The target is a Panacea domain-containing protein from Lactobacillaceae.

Target sequence: MTYSALKIVNWLRVRNNAELRLDLNAEELTQMKAMKLLYYIQAASLAVTGRRLFASDIVASKYGPVVTEVKKHYQNKRGIVGDITIDQRAVQDYKELQSDQMAADIIGSVYDLYGHRSAYDLLESIQSEALWENIDLGQVISAEDMRSYYSEIFVLDEKTKQYI

Starting binder: MTAEEIIREIQRKAVEALKEKGDLEEAIRLVKEAERRTRGKRVEDTKLLFLIFQTRQLIGIMRKVGMSEEEIDELRRAFKRLLKQLSKR

Predicted complex (target, then binder):
């Protein structure tokens, strides 16, 4: 199942909002951090399923990956969570994604590992990848290049594959 | 053996224990064994991401075979401890 990138961002917004309510030290999700999380979400989907989780291309910039659809929607806003209690679409998008086991596990796993890191730490992580070193700024990051690179990192043991 | 190799072996056995035998106690024992055998070792983030994903998939299997949320939480806590140990602080 391929989703809009905005729907996946709504999942991130809902999850971060829940954390903001429970943890005084939690920080509001920024547009820049969402871009880095989307990069890893797409990488994980391509590596595990061979398919994009979201349709939009990812463009390489000096500040990391950019998903144009998300940038257009949020424009110059830094914090993108807002008031989830009045955003019924975001809650519905979260529930839809949670009903797709594969999507929920991909997004949830990325969030579990990377969701509490700074945007700066995530940028360094992405820019240290050999894949990133071979992409000219301003270019679309090839989905097939992402799939090939990350599938070698996400190597499943043959016997484990049969149980998933 | 690298930490990755130990974890992969243990996860395979845990999946087998749960899916084929419904044996939660063995699955928990295996995760604790992985924690012991990987003490002091680290796993790179992109490989750790994969291990987290496999853990979530395993939890899905537990639900499909009818395990209670209490049983799932017990195993989830064991994995969370292992994953925290494997990540660099």
């Amino acid at each position: 199942m391929t989703y809009s990138a905005l729907k996946i961002v709504n999942w991130l917004r809902v999850r971060n909002n829940a954390e903001l309510r429970l943890d005084l030290n939690a920080e509001e999700l920024t547009q820049m951090k969402a871009m880095k999380l989307l990069y890893y979400i797409q990488a994980a989907s391509l590596a595990v399923t061979g398919r994009r989780l979201f349709a939009s291309d990812i463009v390489a910039s000096k500040y990391g990956p950019v998903v144009t659809e998300v940038k257009k929607h949020y424009q110059n806003k830094r914090g993108i969570v807002g008031d989830i209690t009045i955003d019924q679409r975001a809650v519905q998008d979260y529930k839809e994604l949670q009903s797709d086991q594969m999507a929920a596990d991909i997004i949830g796993s990325v969030y579990d590992l990377y969701g509490h890191r700074s945007a700066y730490d995530l940028l360094e992580s992405i820019q240290s990848e050999a894949l990133w070193e071979n992409i000219d700024l301003g270019q679309v990051i090839s989905a097939e290049d992402m799939r090939s690179y990350y599938s070698e990192i996400f190597v499943l043991d043959e016997k484990t594959k049969q149980y998933i | 053996m690298t930490a990755e190799e130990i974890i992969r072996e243990i996860q395979r056995k845990a999946v087998e224990a749960l899916k084929e035998k419904g044996d939660l106690e063995e699955a928990i024992r295996l995760v604790k064994e992985a924690e012991r055998r990987t003490r002091g070792k680290r796993v790179e983030d992109t490989k750790l991401l994969f291990l987290i994903f496999q853990t979530r998939q395993l939890i899905g299997i537990m639900r499909k075979v009818g395990m209670s949320e209490e049983e799932i939480d017990e195993l989830r806590r064991a994995f969370k401890r292992l994953l925290k140990q494997l990540s660099k602080r």

Every structure and binding outcome here is a computed prediction, with no experimental measurement behind it.

## Candidate 1

After I6E, how well does this binder bind?

Prediction: Probably far less well than before, so the starting design remains the incumbent. Position 6, in the binder's first helix, makes no steady target contact as either residue, yet the binder shifts on the target. The contacts don't explain the loss, though a charge replacing a hydrophobic side chain might unsettle the binder's fold.

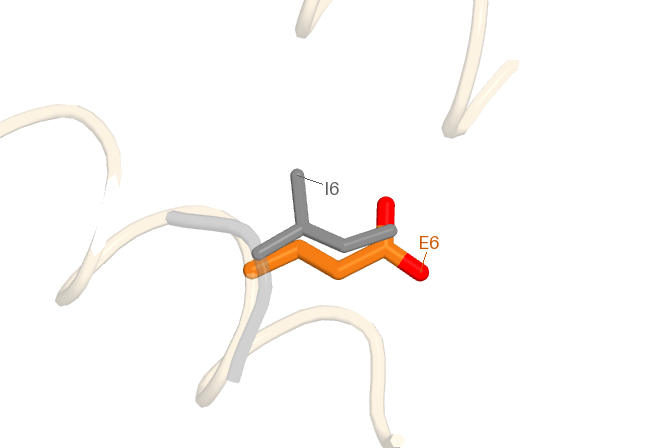
I6E, with the old side chain gray and the new one orange; target residues, blue in these close-ups, are too distant to appear. In every panel, a dashed line is a polar contact in that particular model; a bond that most other predictions lack is treated as absent in the text.

## Candidate 2

Would you keep the T46P and F50W variant or drop it?

Prediction: Drop it; binding suffers badly. In the incumbent's third helix, T46 rests against target I153, and F50 against target F154, V155 and L156. The variant finds no reliable placement. Proline can disrupt a helix and tryptophan may be too bulky, so either could be responsible.

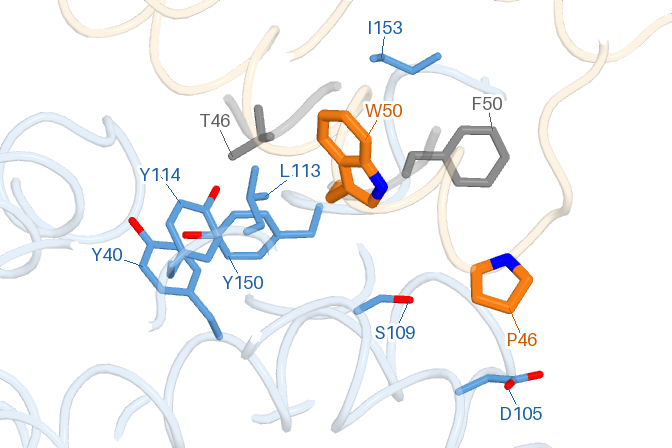
T46P and F50W, shown with target residues including Y40, Y150 and I153.

## Candidate 3

If R36K and T46L were made, would you call the result a stronger or weaker binder?

Prediction: Stronger, and this becomes the incumbent. Position 36, in the binder's second helix, has no steady target contact before or after. L46 keeps threonine's contact with target I153 and also reaches Y40 and Y150. A longer, nonpolar side chain plausibly suits this aromatic patch, although the paired mutations cannot be credited separately.

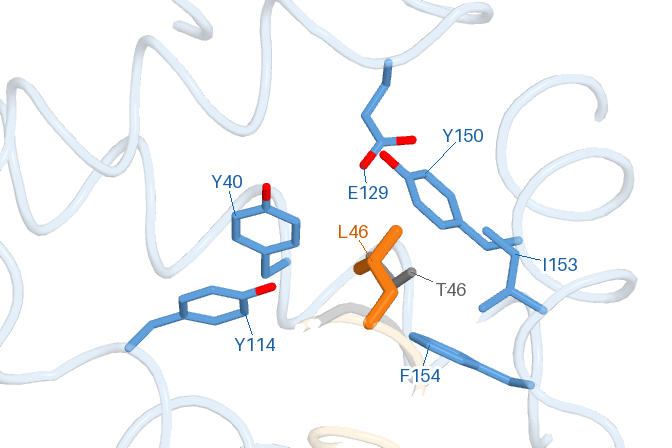
T46L, shown with target Y40, Y150, I153 and F154.

## Candidate 4

Up, down or flat: how does the variant with E16W and L49Y affect binding?

Prediction: Down, sharply; the incumbent stays. Binder E16, in the first helix, has no steady target contact here, while L49, in the third, nestles among target S109, V110, L113 and F154. The variant's position on the target is uncertain. Tyrosine's ring and hydroxyl may fit poorly in that largely hydrophobic space, but E16W could also contribute.

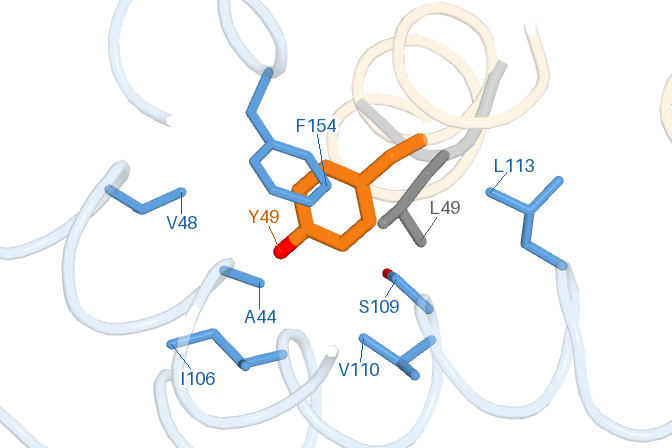
L49Y, shown with target S109, V110, L113 and F154.

## Candidate 5

Does binding to the target get worse or better with D45E?

Prediction: Much worse, most likely, so the mutation is dropped. Binder D45, in the third helix, lies against target Y114 and forms a salt bridge with R117. Glutamate retains both and adds a hydrogen bond to target S125, but binder I61 loses its contact with target Y163. The longer side chain may nudge the helix at a cost to distant packing; the local contacts alone don't explain the decline.

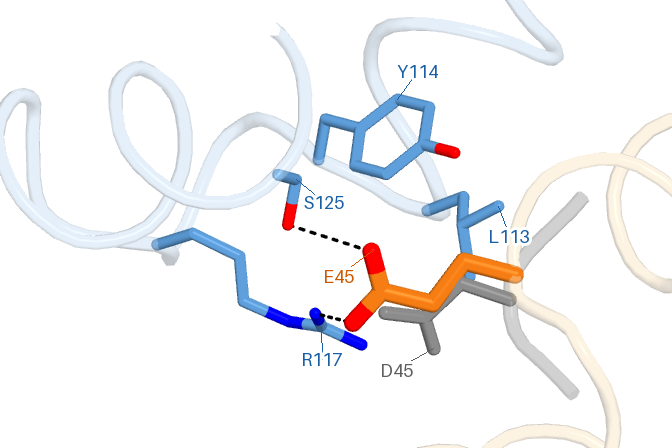
D45E, shown with target Y114, R117 and S125.

## Candidate 6

After F50L and Q54R, how well does this binder bind?

Prediction: Probably far less well than the incumbent, which stays. Binder F50 covers target F154 through L156, and Q54, a helical turn along, also meets L156. With both replaced, no dependable binding arrangement emerges. Leucine offers less surface than phenylalanine, and arginine brings charge beside a hydrophobic residue; either might hurt.

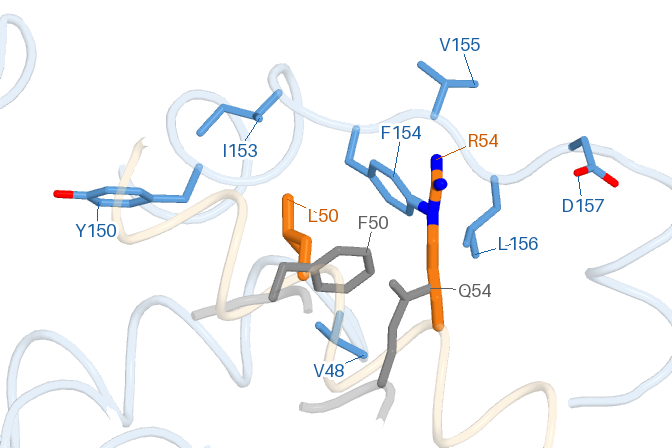
F50L and Q54R, shown with target F154, V155, L156 and D157.

## Candidate 7

Would you keep the E20G and L48K variant or drop it?

Prediction: Drop it; binding suffers greatly. Binder L48, in the third helix, leans on target L113, a contact lysine fails to hold. Position 20 has no steady target contact in this incumbent or the variant. The lost leucine pairing is a plausible cause, though glycine could also loosen the first helix.

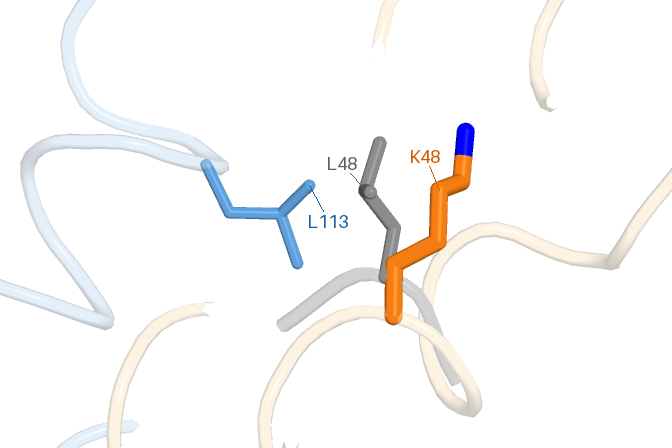
L48K, shown with target L113.

## Candidate 8

If R56W were made, would the result be a stronger or weaker binder?

Prediction: Much weaker, leaving the incumbent in place. Binder R56, in the third helix, runs along target D105, G108 and S109 and forms a salt bridge with D112. Tryptophan removes a positive charge near target R15, yet the complex can no longer be placed with confidence. Arginine's reach and pairing with D112 appear to outweigh any repulsion.

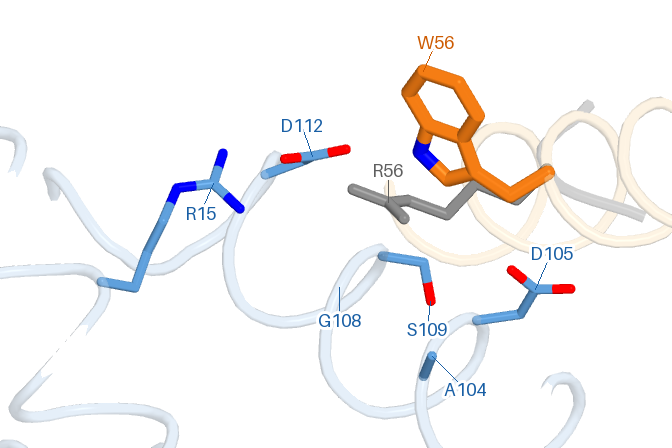
R56W laid onto the earlier design's pose, with target R15, D105, S109 and D112.

## Candidate 9

Up, down or flat: how does I7V affect binding?

Prediction: Up, and the new incumbent carries I7V along with R36K and T46L. Neither isoleucine nor valine at this first-helix position touches the target steadily, so the contacts don't account for the gain. A slightly smaller hydrophobic side chain may adjust the binder's own packing.

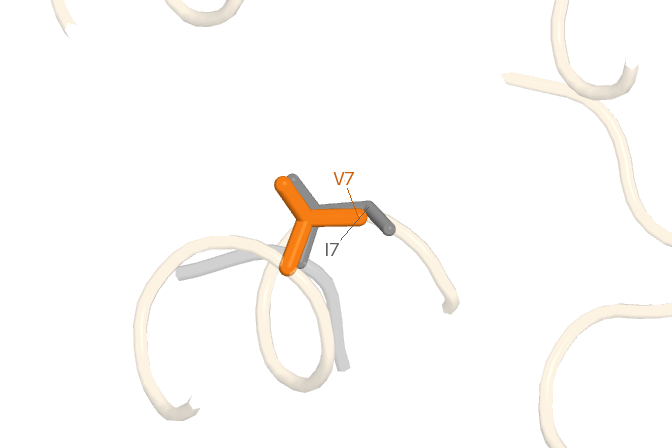
I7V, with no target residue near enough to be drawn.

## Candidate 10

Does binding get worse or better with L46I and F50L?

Prediction: Far worse, most likely; neither is kept. In the incumbent, L46 meets target Y40, Y150, I153 and F154, while F50 meets target V48 and F154 through L156. In the variant the binder shifts, I46 only grazes target A44, and L50 has no steady partner. Binder E16 also loses the contact it now has with target Y163. Both replacements are hydrophobic, which suggests that shape matters at one or both sites.

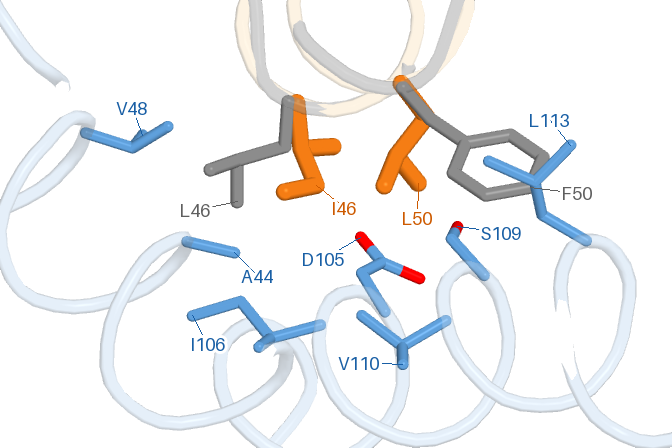
L46I and F50L, with the old binder laid onto the new pose, beside target A44, V48 and L113.

## Candidate 11

After G60L, how well does this binder bind?

Prediction: Probably much less well than before, so glycine stays. Binder G60, in the third helix, just brushes target Q101. With leucine there, no convincing complex forms. The faint contact may mark a close approach that leaves no room for a large side chain.

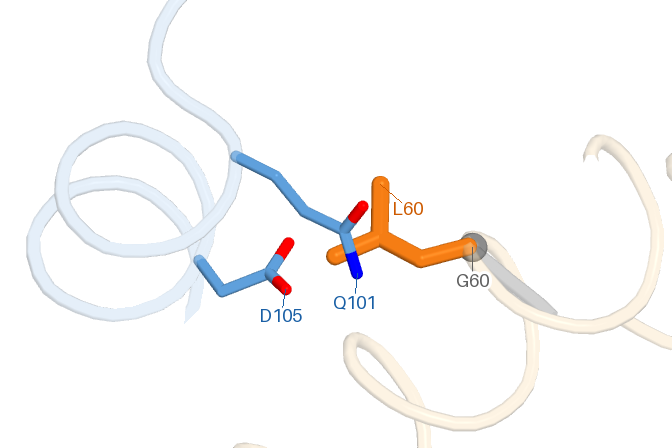
G60L laid onto the earlier design's pose, with target Q101 and D105.

## Candidate 12

Would you keep the K19Y and R56T variant or drop it?

Prediction: Drop it; binding falls steeply. Binder K19, in the first helix, lies against target Y163, and R56 supplies the salt bridge to target D112. The variant has no trustworthy placement. Threonine, like tryptophan earlier, cannot form that bridge, which may explain both results, although K19Y's share is unknown.

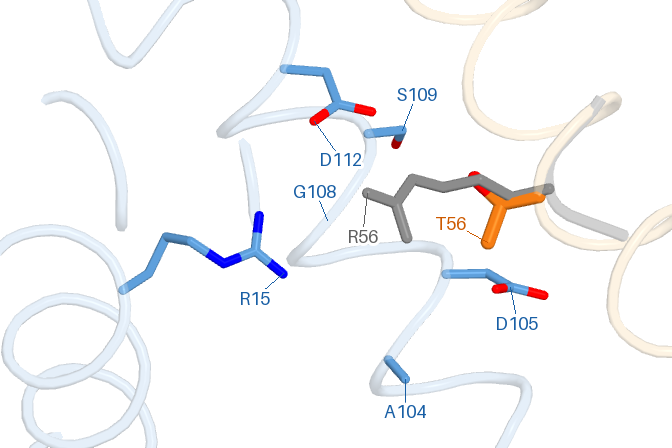
R56T laid onto the earlier design's pose, with target R15, D105, S109 and D112.

## Candidate 13

If E20G and F50V were made, would the result be a stronger or weaker binder?

Prediction: Far weaker, and the incumbent holds. Its E20 hydrogen-bonds to target Y163, which glycine does not. V50 merely skims target A47 and Y150, giving up phenylalanine's packing. The binder moves, with its R12 leaving target K159 and its V15 and E16 leaving target Y163. Either mutation may help dislodge the first helix from the target.

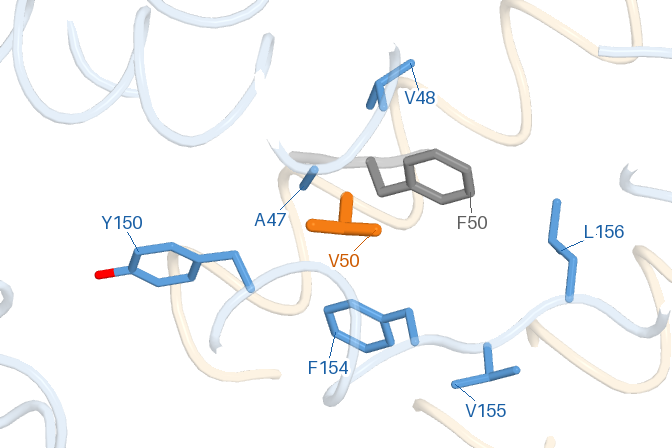
F50V, shown with target A47, V48, Y150 and F154.

## Candidate 14

Up, down or flat: how does the variant with F53N and S87E affect binding?

Prediction: Down, a long way; both are discarded. Binder F53, in the third helix, sits among target V48, M102, D105 and I106, while S87, in the binder's tail, scarcely reaches target R117. The variant settles into no reliable pose. A small polar residue in a mostly hydrophobic site is the likelier culprit, though neither mutation is tested alone.

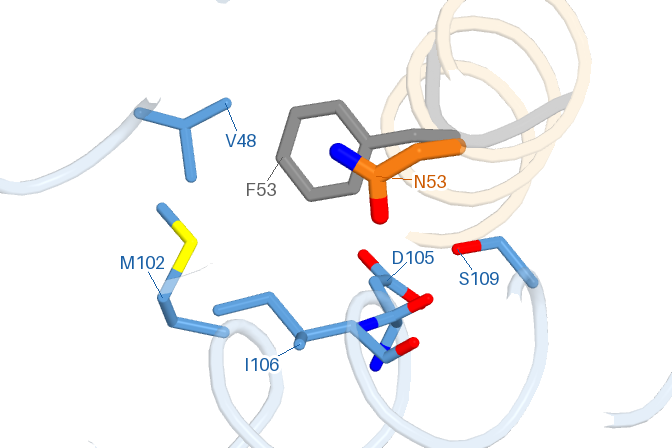
F53N laid onto the earlier design's pose, with target V48, M102, D105 and I106.

## Candidate 15

With I7V now in place, does binding get worse or better with F50L and Q54R?

Prediction: Much worse, most likely, as before; the incumbent stands. Its F50 engages target V48 and F154 through L156, and its Q54 adjoins L156. The variant's placement is again uncertain, so I7V does not appear to offset the lost ring or added charge.

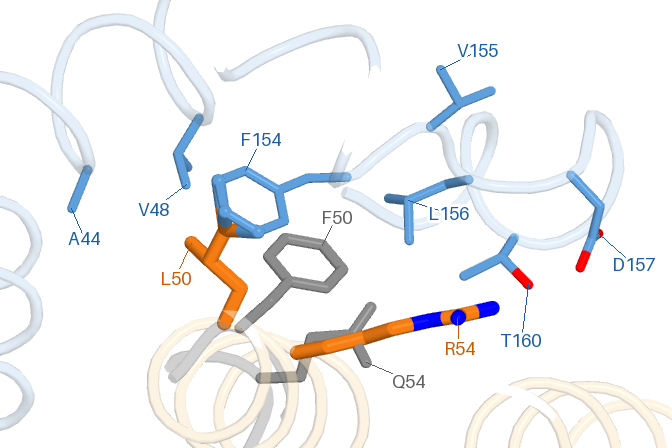
F50L and Q54R, shown with target V48, F154, V155 and L156.

## What the target wants

The best design carries I7V, R36K and T46L. It has a confidently modelled interface and is predicted to bind far better than the starting binder.

Final sequence: MTAEEIVREIQRKAVEALKEKGDLEEAIRLVKEAEKRTRGKRVEDLKLLFLIFQTRQLIGIMRKVGMSEEEIDELRRAFKRLLKQLSKR

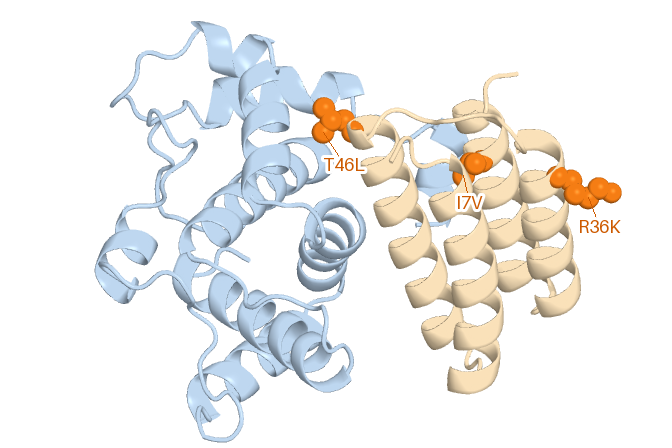
The whole final complex, with the target pale blue, the binder pale orange and the side chains that differ from the start as orange spheres.

The predictions favor a hydrophobic face on the binder's third helix. Its L46 meets target Y40, Y150 and I153, while its L48, L49 and I52 gather around target L113. The binder's F50 covers target F154 through L156, and its F53 lies against target V48, M102 and I106.

Around that face, they favor a short acidic binder residue, D45, opposite target R117; a long basic one, R56, opposite target D112; and glycine at binder position 60. In the final model, binder Q57 hydrogen-bonds to target D105, and binder V15, E16, K19, E20 and I61 surround target Y163.

The clearest changes to avoid, each tested alone, are D45E, R56W, G60L and I6E. Resizing the central hydrophobic residues or making them polar also looks risky, though that evidence comes from paired mutations. Away from the interface, the predictions favor keeping the binder's I6 hydrophobic and using valine at position 7.